The surface this antibody covers centers on a short helix in a phosphatidylinositol kinase from a Verrucomicrobiales bacterium. The helix offers small and aliphatic side chains alongside an aspartate, and the strands and loops around it are rich in arginine and glutamate.

The target sequence: MRSGIVRVRGIRAGRIEETPEGFRFRYDADYLARERAVAVSLTLPLRSEPFESPHLFAFFEGLLSEGSLRSMQSRQYKIDEDDSFGFLIRTTSADVIGNVTVEPEEEGA

The starting Fv: VH: EVQLVQSGAEVKKPGASVKVSCKASGYTSTRALVSWVRQAPGQRLEWMGYILVKYNLIKYNEKFTGRVTITRDTSASTAYMELSSLRSEDTAVYYCARPGTRDDPYGHRAFKYWGQGTLVTVSS VL: DIQMTQSPSSLSASVGDRVTITCRASQDIYKELNWYQQKPGKAPKLLLYYASYLQSGVPSRFSGSGSGTDYTLTISSLQPEDFATYFCQQSYNEERTFGGGTKVEIK

Here is the predicted structure of the unmutated complex.
Amino acid sequence: MRSGIVRVRGIRAGRIEETPEGFRFRYDADYLARERAVAVSLTLPLRSEPFESPHLFAFFEGLLSEGSLRSMQSRQYKIDEDDSFGFLIRTTSADVIGNVTVEPEEEGA
Amino acid sequence: EVQLVQSGAEVKKPGASVKVSCKASGYTSTRALVSWVRQAPGQRLEWMGYILVKYNLIKYNEKFTGRVTITRDTSASTAYMELSSLRSEDTAVYYCARPGTRDDPYGHRAFKYWGQGTLVTVSS
Amino acid sequence: DIQMTQSPSSLSASVGDRVTITCRASQDIYKELNWYQQKPGKAPKLLLYYASYLQSGVPSRFSGSGSGTDYTLTISSLQPEDFATYFCQQSYNEERTFGGGTKVEIK
Repeated sequence: MRSGIVRVRGIRAGRIEETPEGFRFRYDADYLARERAVAVSLTLPLRSEPFESPHLFAFFEGLLSEGSLRSMQSRQYKIDEDDSFGFLIRTTSADVIGNVTVEPEEEGA
Repeated sequence: EVQLVQSGAEVKKPGASVKVSCKASGYTSTRALVSWVRQAPGQRLEWMGYILVKYNLIKYNEKFTGRVTITRDTSASTAYMELSSLRSEDTAVYYCARPGTRDDPYGHRAFKYWGQGTLVTVSS
Repeated sequence: DIQMTQSPSSLSASVGDRVTITCRASQDIYKELNWYQQKPGKAPKLLLYYASYLQSGVPSRFSGSGSGTDYTLTISSLQPEDFATYFCQQSYNEERTFGGGTKVEIK
């Protein structure tokens, strides 16, 4: 299953991953320990328990391109246009509005 | 500038337990993640686990499952590591360590602050 | 569990020599690698983090590089106070793992 590292203002905050049931987001313990940690969004508040959803979380979906730009990215990166998670990990690694980025991660052992 | 001060050296017999303390001073207004690491003579450092009390989050190295208990007394800014059923191979220096928590986006996962170490000697 | 392999296990060098120590991870750790110095009877001291970032107060003769699975620590001009053991540590996973160490002895 695919996963991505989520950064807030350049700081590694947690992991977003595909699951058989949908998607999971979890904050890293090291991030939660930071004195001035900032939540990824109002709907993903700081907590130690994972967030689970059958659909990609609205905040992350909101980072993605739409229309002709999405079609161009689909061709450029060879991503199916309805593969929102693929776009997330391949097209949001640079700074975006809101200072949240996602970088692809290979599945570990 | 956090300073971590640990309890003194201990000599124990096999089968006993030891409880090492780690008190933070200086900048102590935050509930930091506290990790425990040990080093047997001439050996590599070995991570034992951590505690983050604010989120009720404790994790142990599986190697020590059932023998290590990590706790924290937030009123005294003190963390504890207790190791039970001691064996001679548990002879080591035990360290508490914590990452930096401010303004360091690339270093917050490295152990910036270390206690002075507590020698635990297990001998029959 | 991410295994860290460090080499050499020991070396002897003269003051002024260039020293290179290597560390290899069993998988990609995305530069989440830290270096520590430990002198006899003392706690480890953080030297470098995120492969190449120099911790405050550490002399500029220390430098680090690497990506993926292969990382190096370099001391450009060895000084008498650099007699110590050096450890790498991956911090990619919560379960930190350390290299076996490199003991640097000064002739």

All structures and binding outcomes here are computational estimates, and none has been measured. Numbering runs sequentially along each chain, with no antibody scheme applied. Antibody residues are marked heavy-chain or light-chain, and unmarked residues belong to the target.

At the outset, heavy-chain CDR-H1 and CDR-H2 cover Ala29, Leu32 and Ala33 on the helix and reach the loop at Arg47 and Ser48. CDR-H3 and the light chain meet Asp28, Asp30, Arg12 and Glu105. Each candidate is built on, and compared with, the best design so far, called the template.

We begin with heavy-chain L33D and Y55R. Heavy-chain Leu33 rests on Ala29 and Ala33, while heavy-chain Tyr55 lies against Leu32 and Arg47 and hydrogen-bonds to Ser48 through the backbone. The pair is computed to be strongly unfavorable, and no reliable bound arrangement emerges. Both edits put charge where there was nonpolar contact, and the new arginine would sit near Arg47, so either could be responsible.

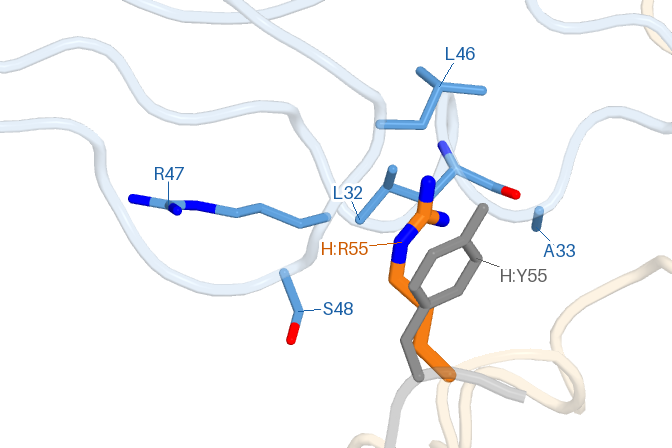
Heavy-chain Y55R overlaid on the template's pose near Leu32, Arg47 and Ser48, with the old side chain gray, the new one orange and target residues blue. Only one of the repeated predictions is pictured each time, with dashes for its possible hydrogen bonds; the text follows the consensus of the predictions, so the two can differ.

Next come heavy-chain S29A and Y55P. The serine has no lasting contact with the target, and the tyrosine is the one spanning Leu32, Arg47 and Ser48. This change is computed to be unfavorable. The new alanine grazes Glu35, and the proline keeps Leu32 and Ser48 but loses Arg47 and the backbone hydrogen bond. Proline's short reach and lack of an amide hydrogen may explain the cost.

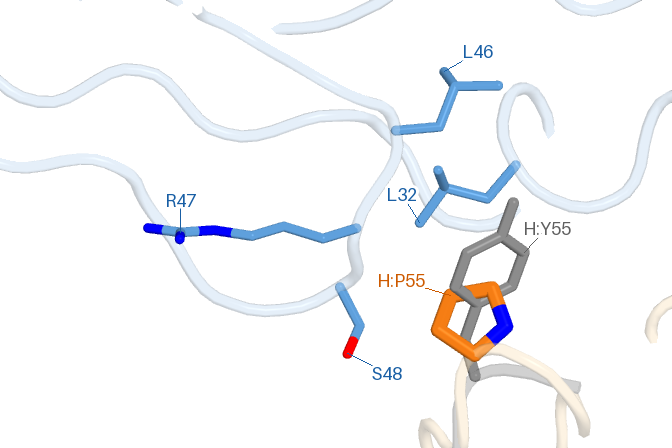
Heavy-chain Y55P beside Leu32, Arg47 and Ser48.

Another candidate combines heavy-chain Y55R with R109L. Besides that same tyrosine, it replaces heavy-chain Arg109, which forms salt bridges with Asp28 and Asp30 and lies against the like-charged Arg12. The computed effect is very unfavorable, with no dependable pose. Leucine cannot pair with the aspartates, which probably matters, though the arginine at heavy-chain 55 is also suspect.

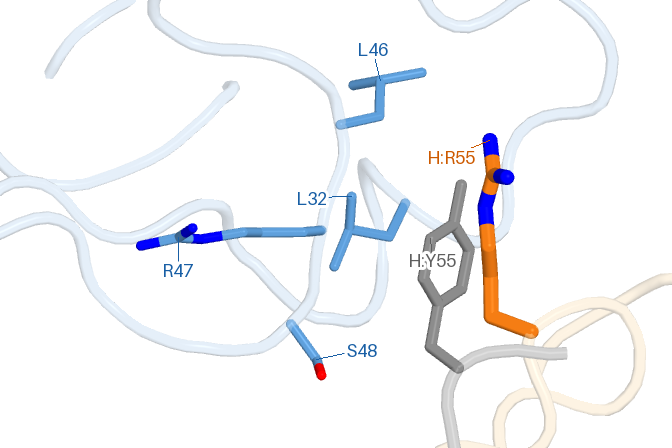
Heavy-chain Y55R with Leu32, Arg47 and Ser48.

Heavy-chain Y55F takes the hydroxyl off the ring over Leu32 and Arg47. It comes with light-chain Y92H, where the tyrosine contacts and hydrogen-bonds to both Arg12 and Glu105. Together they are computed to be favorable, and both enter the template. The phenylalanine covers Leu32, Arg47 and Ser48. The histidine keeps the bonds to Arg12 and Glu105 and adds side-chain hydrogen bonds to Arg12 and Arg15, while light-chain Tyr30 settles against Glu105. A compact ring that can donate and accept hydrogen bonds plausibly suits this mixed-charge patch, though the credit cannot be divided.

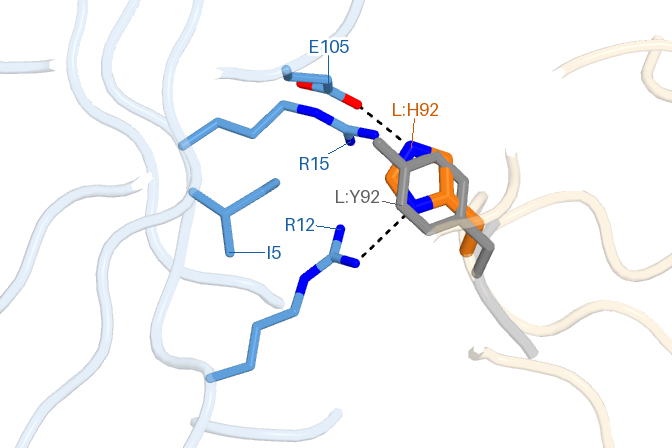
Light-chain Y92H among Ile5, Arg12, Arg15 and Glu105.

Light-chain D28Y and R96Y replace an aspartate close to the like-charged Glu106 and an arginine salt-bridged to Asp30. They are computed to be highly unfavorable. The tyrosine at light-chain 28 only brushes Glu106, and the one at 96 offers Asp30 a neutral hydrogen bond. Light-chain Glu94 now lies near Asp28 and Asp30, so the likely trouble is an acidic patch that loses a positive partner and gains a negative neighbor.

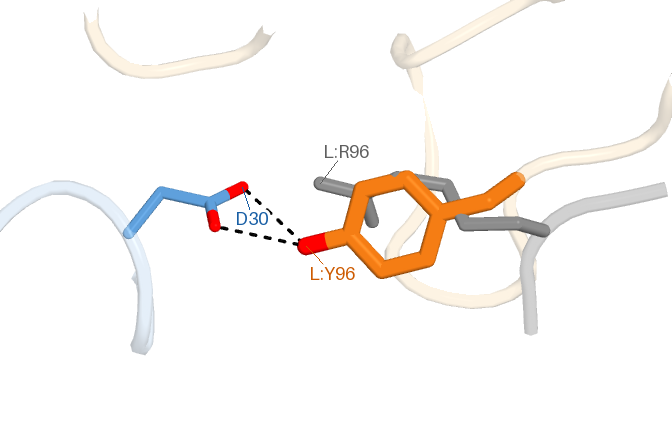
Light-chain R96Y next to Asp30.

Heavy-chain F55Y returns the hydroxyl to the ring on Leu32, Arg47 and Ser48. Alongside it, heavy-chain H108L replaces a histidine that touches Asp30 and Arg34 and hydrogen-bonds to the Arg12 backbone. The outcome is computed to be unfavorable. The tyrosine keeps the same neighbors, but the leucine retains only Arg34, and nearby CDR-H3 backbone bonds to Arg34 disappear. Losing the polar ring may loosen that loop.

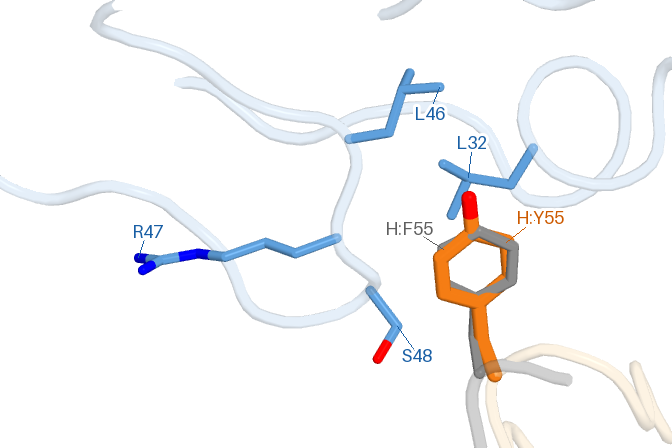
Heavy-chain F55Y against Leu32, Arg47 and Ser48.

In heavy-chain Y27F and Y50H, the first tyrosine just reaches Glu35 and the second sits on Ala29. Here the computed change is unfavorable. The phenylalanine makes no persistent contact, and the histidine hardly meets Ala29. A smaller, more polar ring is probably a poorer cover for that methyl group, and the hydroxyl lost near Glu35 may count too.

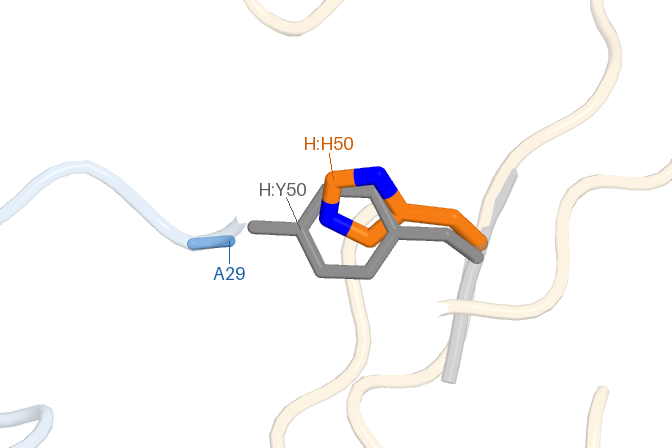
Heavy-chain Y50H beside Ala29.

Heavy-chain R102K and light-chain Y50F are both conservative. The arginine makes a backbone hydrogen bond to Arg34, and the tyrosine skims Arg7. The candidate is computed to be about neutral, so the template stays. Lysine only grazes Arg34, and phenylalanine skims Arg7 as before, suggesting that these fine details matter little.

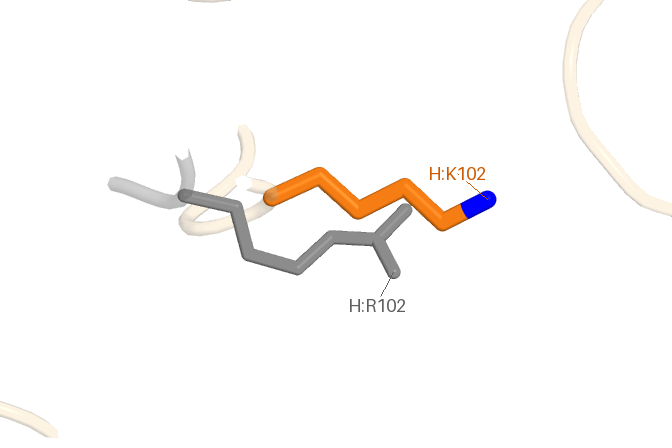
Heavy-chain R102K, with no target residue close enough to be drawn.

Heavy-chain V34I alters a residue with no stable target contact, and heavy-chain F55Y again modifies the ring on Leu32, Arg47 and Ser48. This combination is computed to be unfavorable. The isoleucine stays off the target and the tyrosine keeps its neighbors, though heavy-chain Arg31 loses touch with Glu35. The contacts explain little, but both returns to tyrosine are consistent with a preference for phenylalanine.

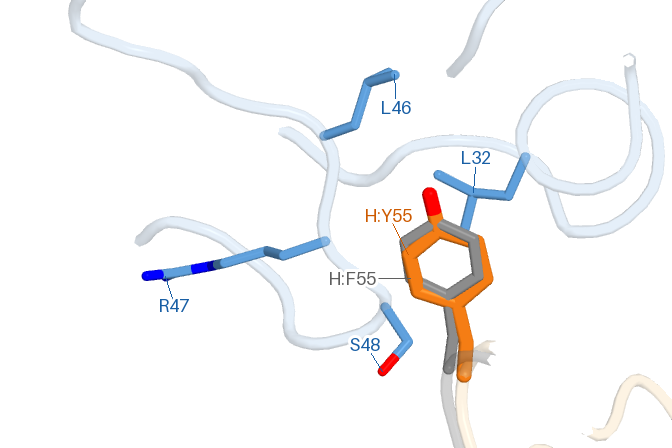
Heavy-chain F55Y near Leu32, Arg47 and Ser48.

Heavy-chain D104Y comes with light-chain Y30D. The aspartate has a backbone hydrogen bond to Arg34, and the tyrosine leans on Glu105 and bonds to the Glu106 backbone. The edits are computed to be severely unfavorable, leaving the pose uncertain. A new carboxylate beside these glutamates could be repelled, and a bulky ring at heavy-chain 104 could distort CDR-H3.

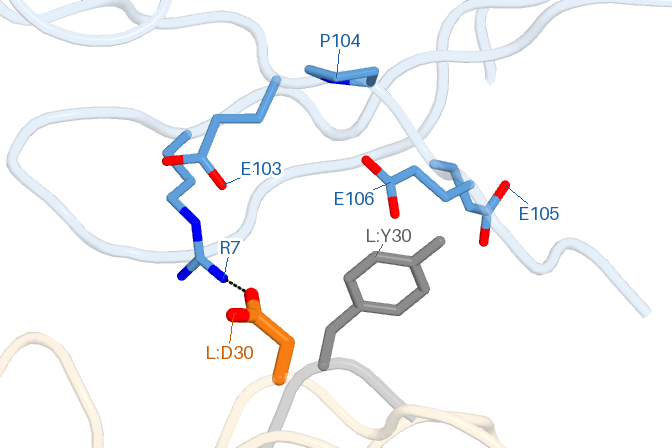
Light-chain Y30D near Arg7, Glu103, Glu105 and Glu106.

Heavy-chain L52I reshapes the leucine on Leu32 and Ala33, while heavy-chain H108L again replaces the histidine between Arg12, Asp30 and Arg34. The computed result is strongly unfavorable. The isoleucine trades its predecessor's contacts for Ala29, and the new leucine holds only Arg34. Branching closer to the backbone seems to fit the helix less well, perhaps compounding the loss of the histidine.

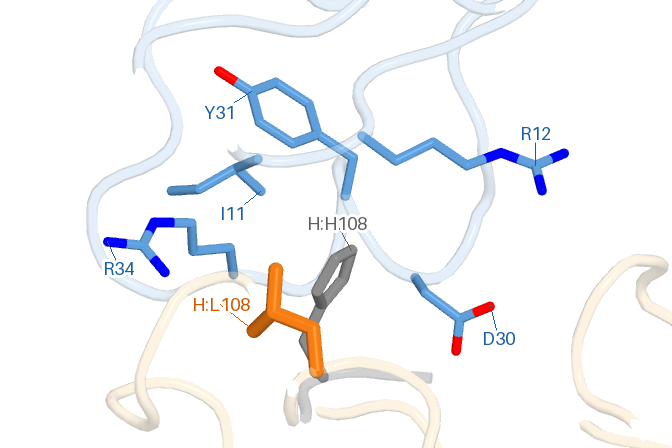
Heavy-chain H108L among Arg12, Asp30 and Arg34.

With heavy-chain F55N and Y106T, two rings give way to small polar side chains. The phenylalanine covers Leu32, Arg47 and Ser48, whereas the tyrosine only brushes Arg7. This is computed to be very unfavorable, and the complex cannot be placed with confidence. Lost packing at heavy-chain 55 is the more obvious explanation, although the tyrosine might support its own loop.

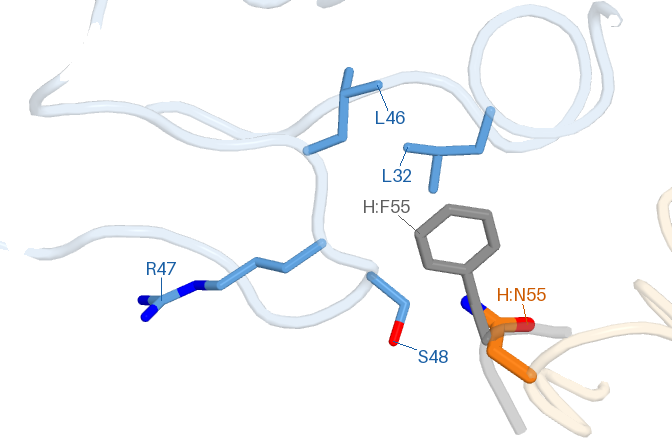
Heavy-chain F55N overlaid on the template's pose beside Leu32, Arg47 and Ser48.

Light-chain Y30G removes the ring that meets Glu105 and Glu106, and light-chain E94D shortens a glutamate salt-bridged to Arg26. Computed binding is essentially unchanged, and neither edit is kept. The glycine has no steady partner, the aspartate sits near the like-charged Asp30, and light-chain Glu32 comes to rest on Arg12. The original contacts appear dispensable, so the earlier trouble with light-chain Y30D more likely reflects its charge or its companion edit than the missing ring.

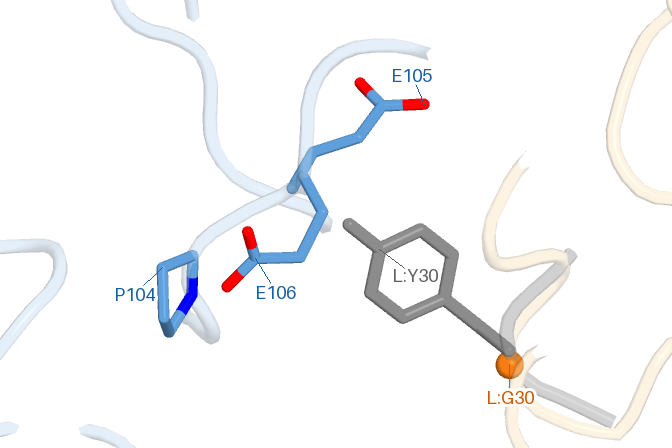
Light-chain Y30G beside Pro104, Glu105 and Glu106.

Heavy-chain H108Y and light-chain H92Y replace the histidines on Arg12, the first also touching Asp30 and Arg34, the second bonded to Arg15 and Glu105. The swap is computed to be roughly neutral, leaving the template in place. The heavy-chain tyrosine preserves the histidine's contacts and adds Ile11, while the light-chain tyrosine keeps Arg12 and Glu105 but loses Arg15. Either polar ring may serve at these sites, or a gain at one may offset a loss at the other.

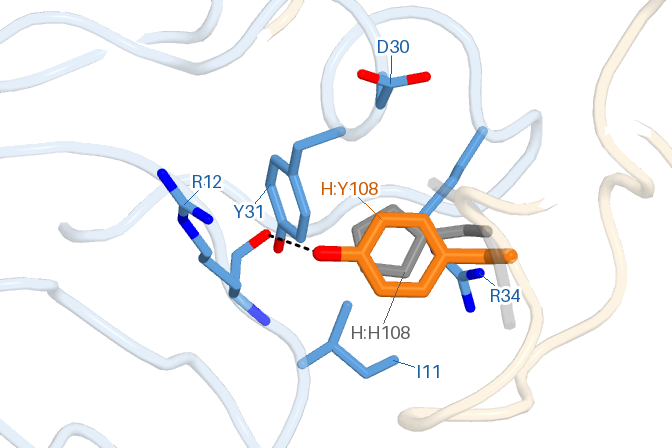
Heavy-chain H108Y among Ile11, Arg12, Asp30 and Arg34.

Heavy-chain L52A trims the side chain on Leu32 and Ala33, and heavy-chain D104W enlarges the residue whose backbone bonds to Arg34. The pair is computed to be highly unfavorable and yields no convincing pose. Alanine would leave a gap over the helix, and tryptophan may disturb CDR-H3, as suspected for tyrosine at that position.

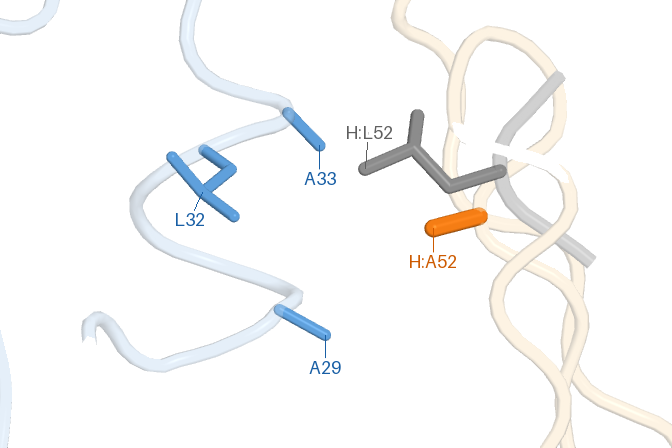
Heavy-chain L52A facing Ala29, Leu32 and Ala33.

Heavy-chain F55N returns, now with heavy-chain Y106R, again replacing the ring on Leu32, Arg47 and Ser48 and the ring near Arg7. The computed effect is severely unfavorable, with no trustworthy bound arrangement. The shared asparagine is a natural suspect, but both candidates carrying it also remove heavy-chain Tyr106, and an arginine there could repel Arg7.

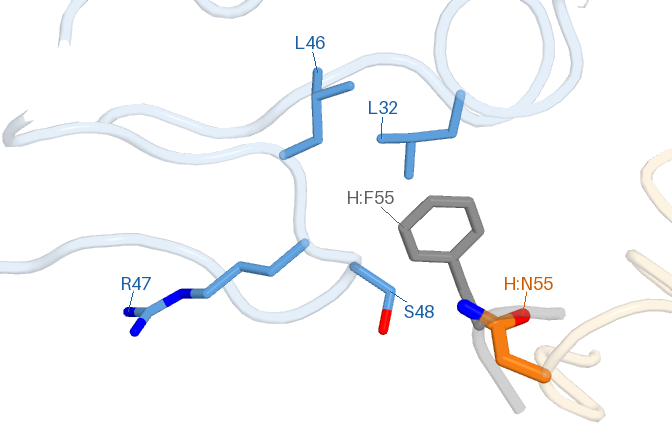
Heavy-chain F55N overlaid on the template's pose near Leu32, Arg47 and Ser48.

Heavy-chain L57D and P105R put charges in place of a leucine on Ser48 and a proline on Ile11. They are computed to be favorable, and the template takes on both. The aspartate still touches Ser48, and the arginine lies along Gly10 as well as Ile11, although heavy-chain Arg102 loses its backbone bond to Arg34. Arginine's long chain may add useful packing, and aspartate may suit the polar rim. No new salt bridge from either accounts for the gain, and neither edit is tested alone.

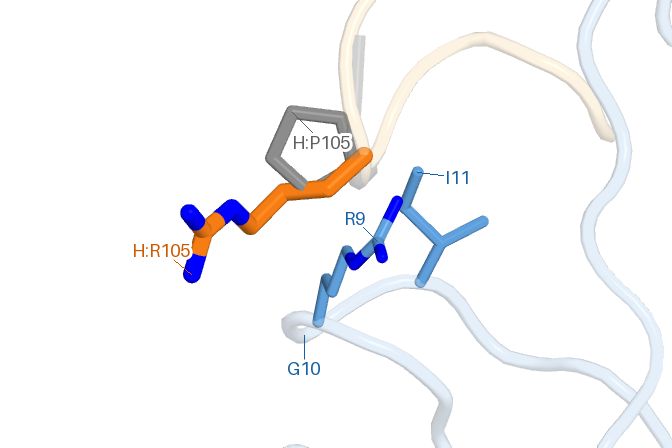
Heavy-chain P105R alongside Arg9, Gly10 and Ile11.

Heavy-chain R109H and light-chain R96Y replace the arginines that pair with Asp30, the heavy-chain one also reaching Asp28. This candidate is computed to be strongly unfavorable, and its pose is unresolved. Histidine is shorter and mostly uncharged, and tyrosine is neutral, so the aspartates probably lose their charge partners. That fits the earlier candidates that replace either arginine.

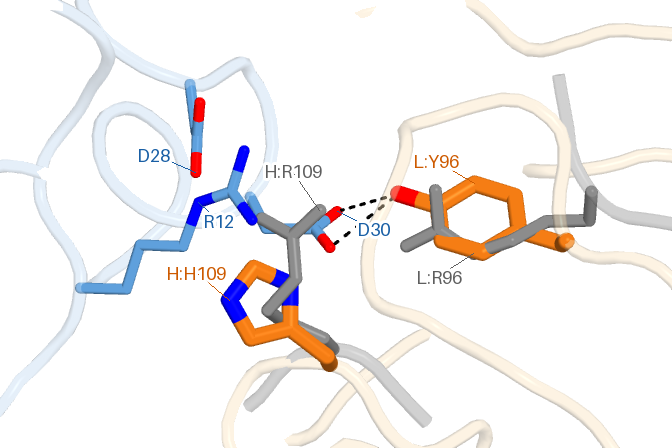
Heavy-chain R109H and light-chain R96Y around Arg12, Asp28 and Asp30.

The best design overall carries heavy-chain Y55F, L57D and P105R with light-chain Y92H. Its predicted binding is far more favorable than that of the starting Fv, and the modelled interface is of moderate confidence.

Its sequence: VH: EVQLVQSGAEVKKPGASVKVSCKASGYTSTRALVSWVRQAPGQRLEWMGYILVKFNDIKYNEKFTGRVTITRDTSASTAYMELSSLRSEDTAVYYCARPGTRDDRYGHRAFKYWGQGTLVTVSS VL: DIQMTQSPSSLSASVGDRVTITCRASQDIYKELNWYQQKPGKAPKLLLYYASYLQSGVPSRFSGSGSGTDYTLTISSLQPEDFATYFCQQSHNEERTFGGGTKVEIK

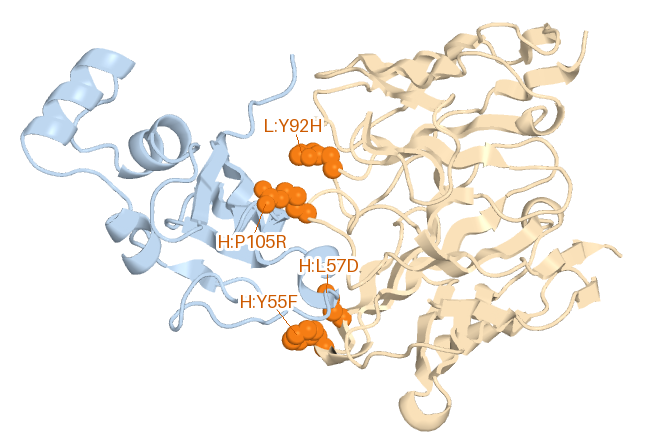
The final complex, with the target pale blue, the antibody pale orange and the side chains that differ from the start shown as orange spheres.

Since every candidate changes two residues, the preferences for individual positions are inferences. The predictions favor positive charge facing Asp28 and Asp30, supplied by heavy-chain Arg109 and light-chain Arg96. They also favor a nonpolar cover for Ala29, Leu32 and Ala33, formed by heavy-chain Leu33, Tyr50 and Leu52, with phenylalanine at heavy-chain 55 extending it to Arg47 and Ser48.

Around Arg12, the predictions favor rings that can hydrogen-bond, with histidine or tyrosine at heavy-chain 108 and light-chain 92. At the edges, heavy-chain Arg105 along Gly10 and Ile11 and heavy-chain Asp57 by Ser48 are favored as a pair. The changes to avoid, by these predictions, are removing either arginine on Asp30, shrinking or charging the cover on the helix, leucine at heavy-chain 108, bulky rings at heavy-chain 104, and possibly an acid beside Glu105 and Glu106.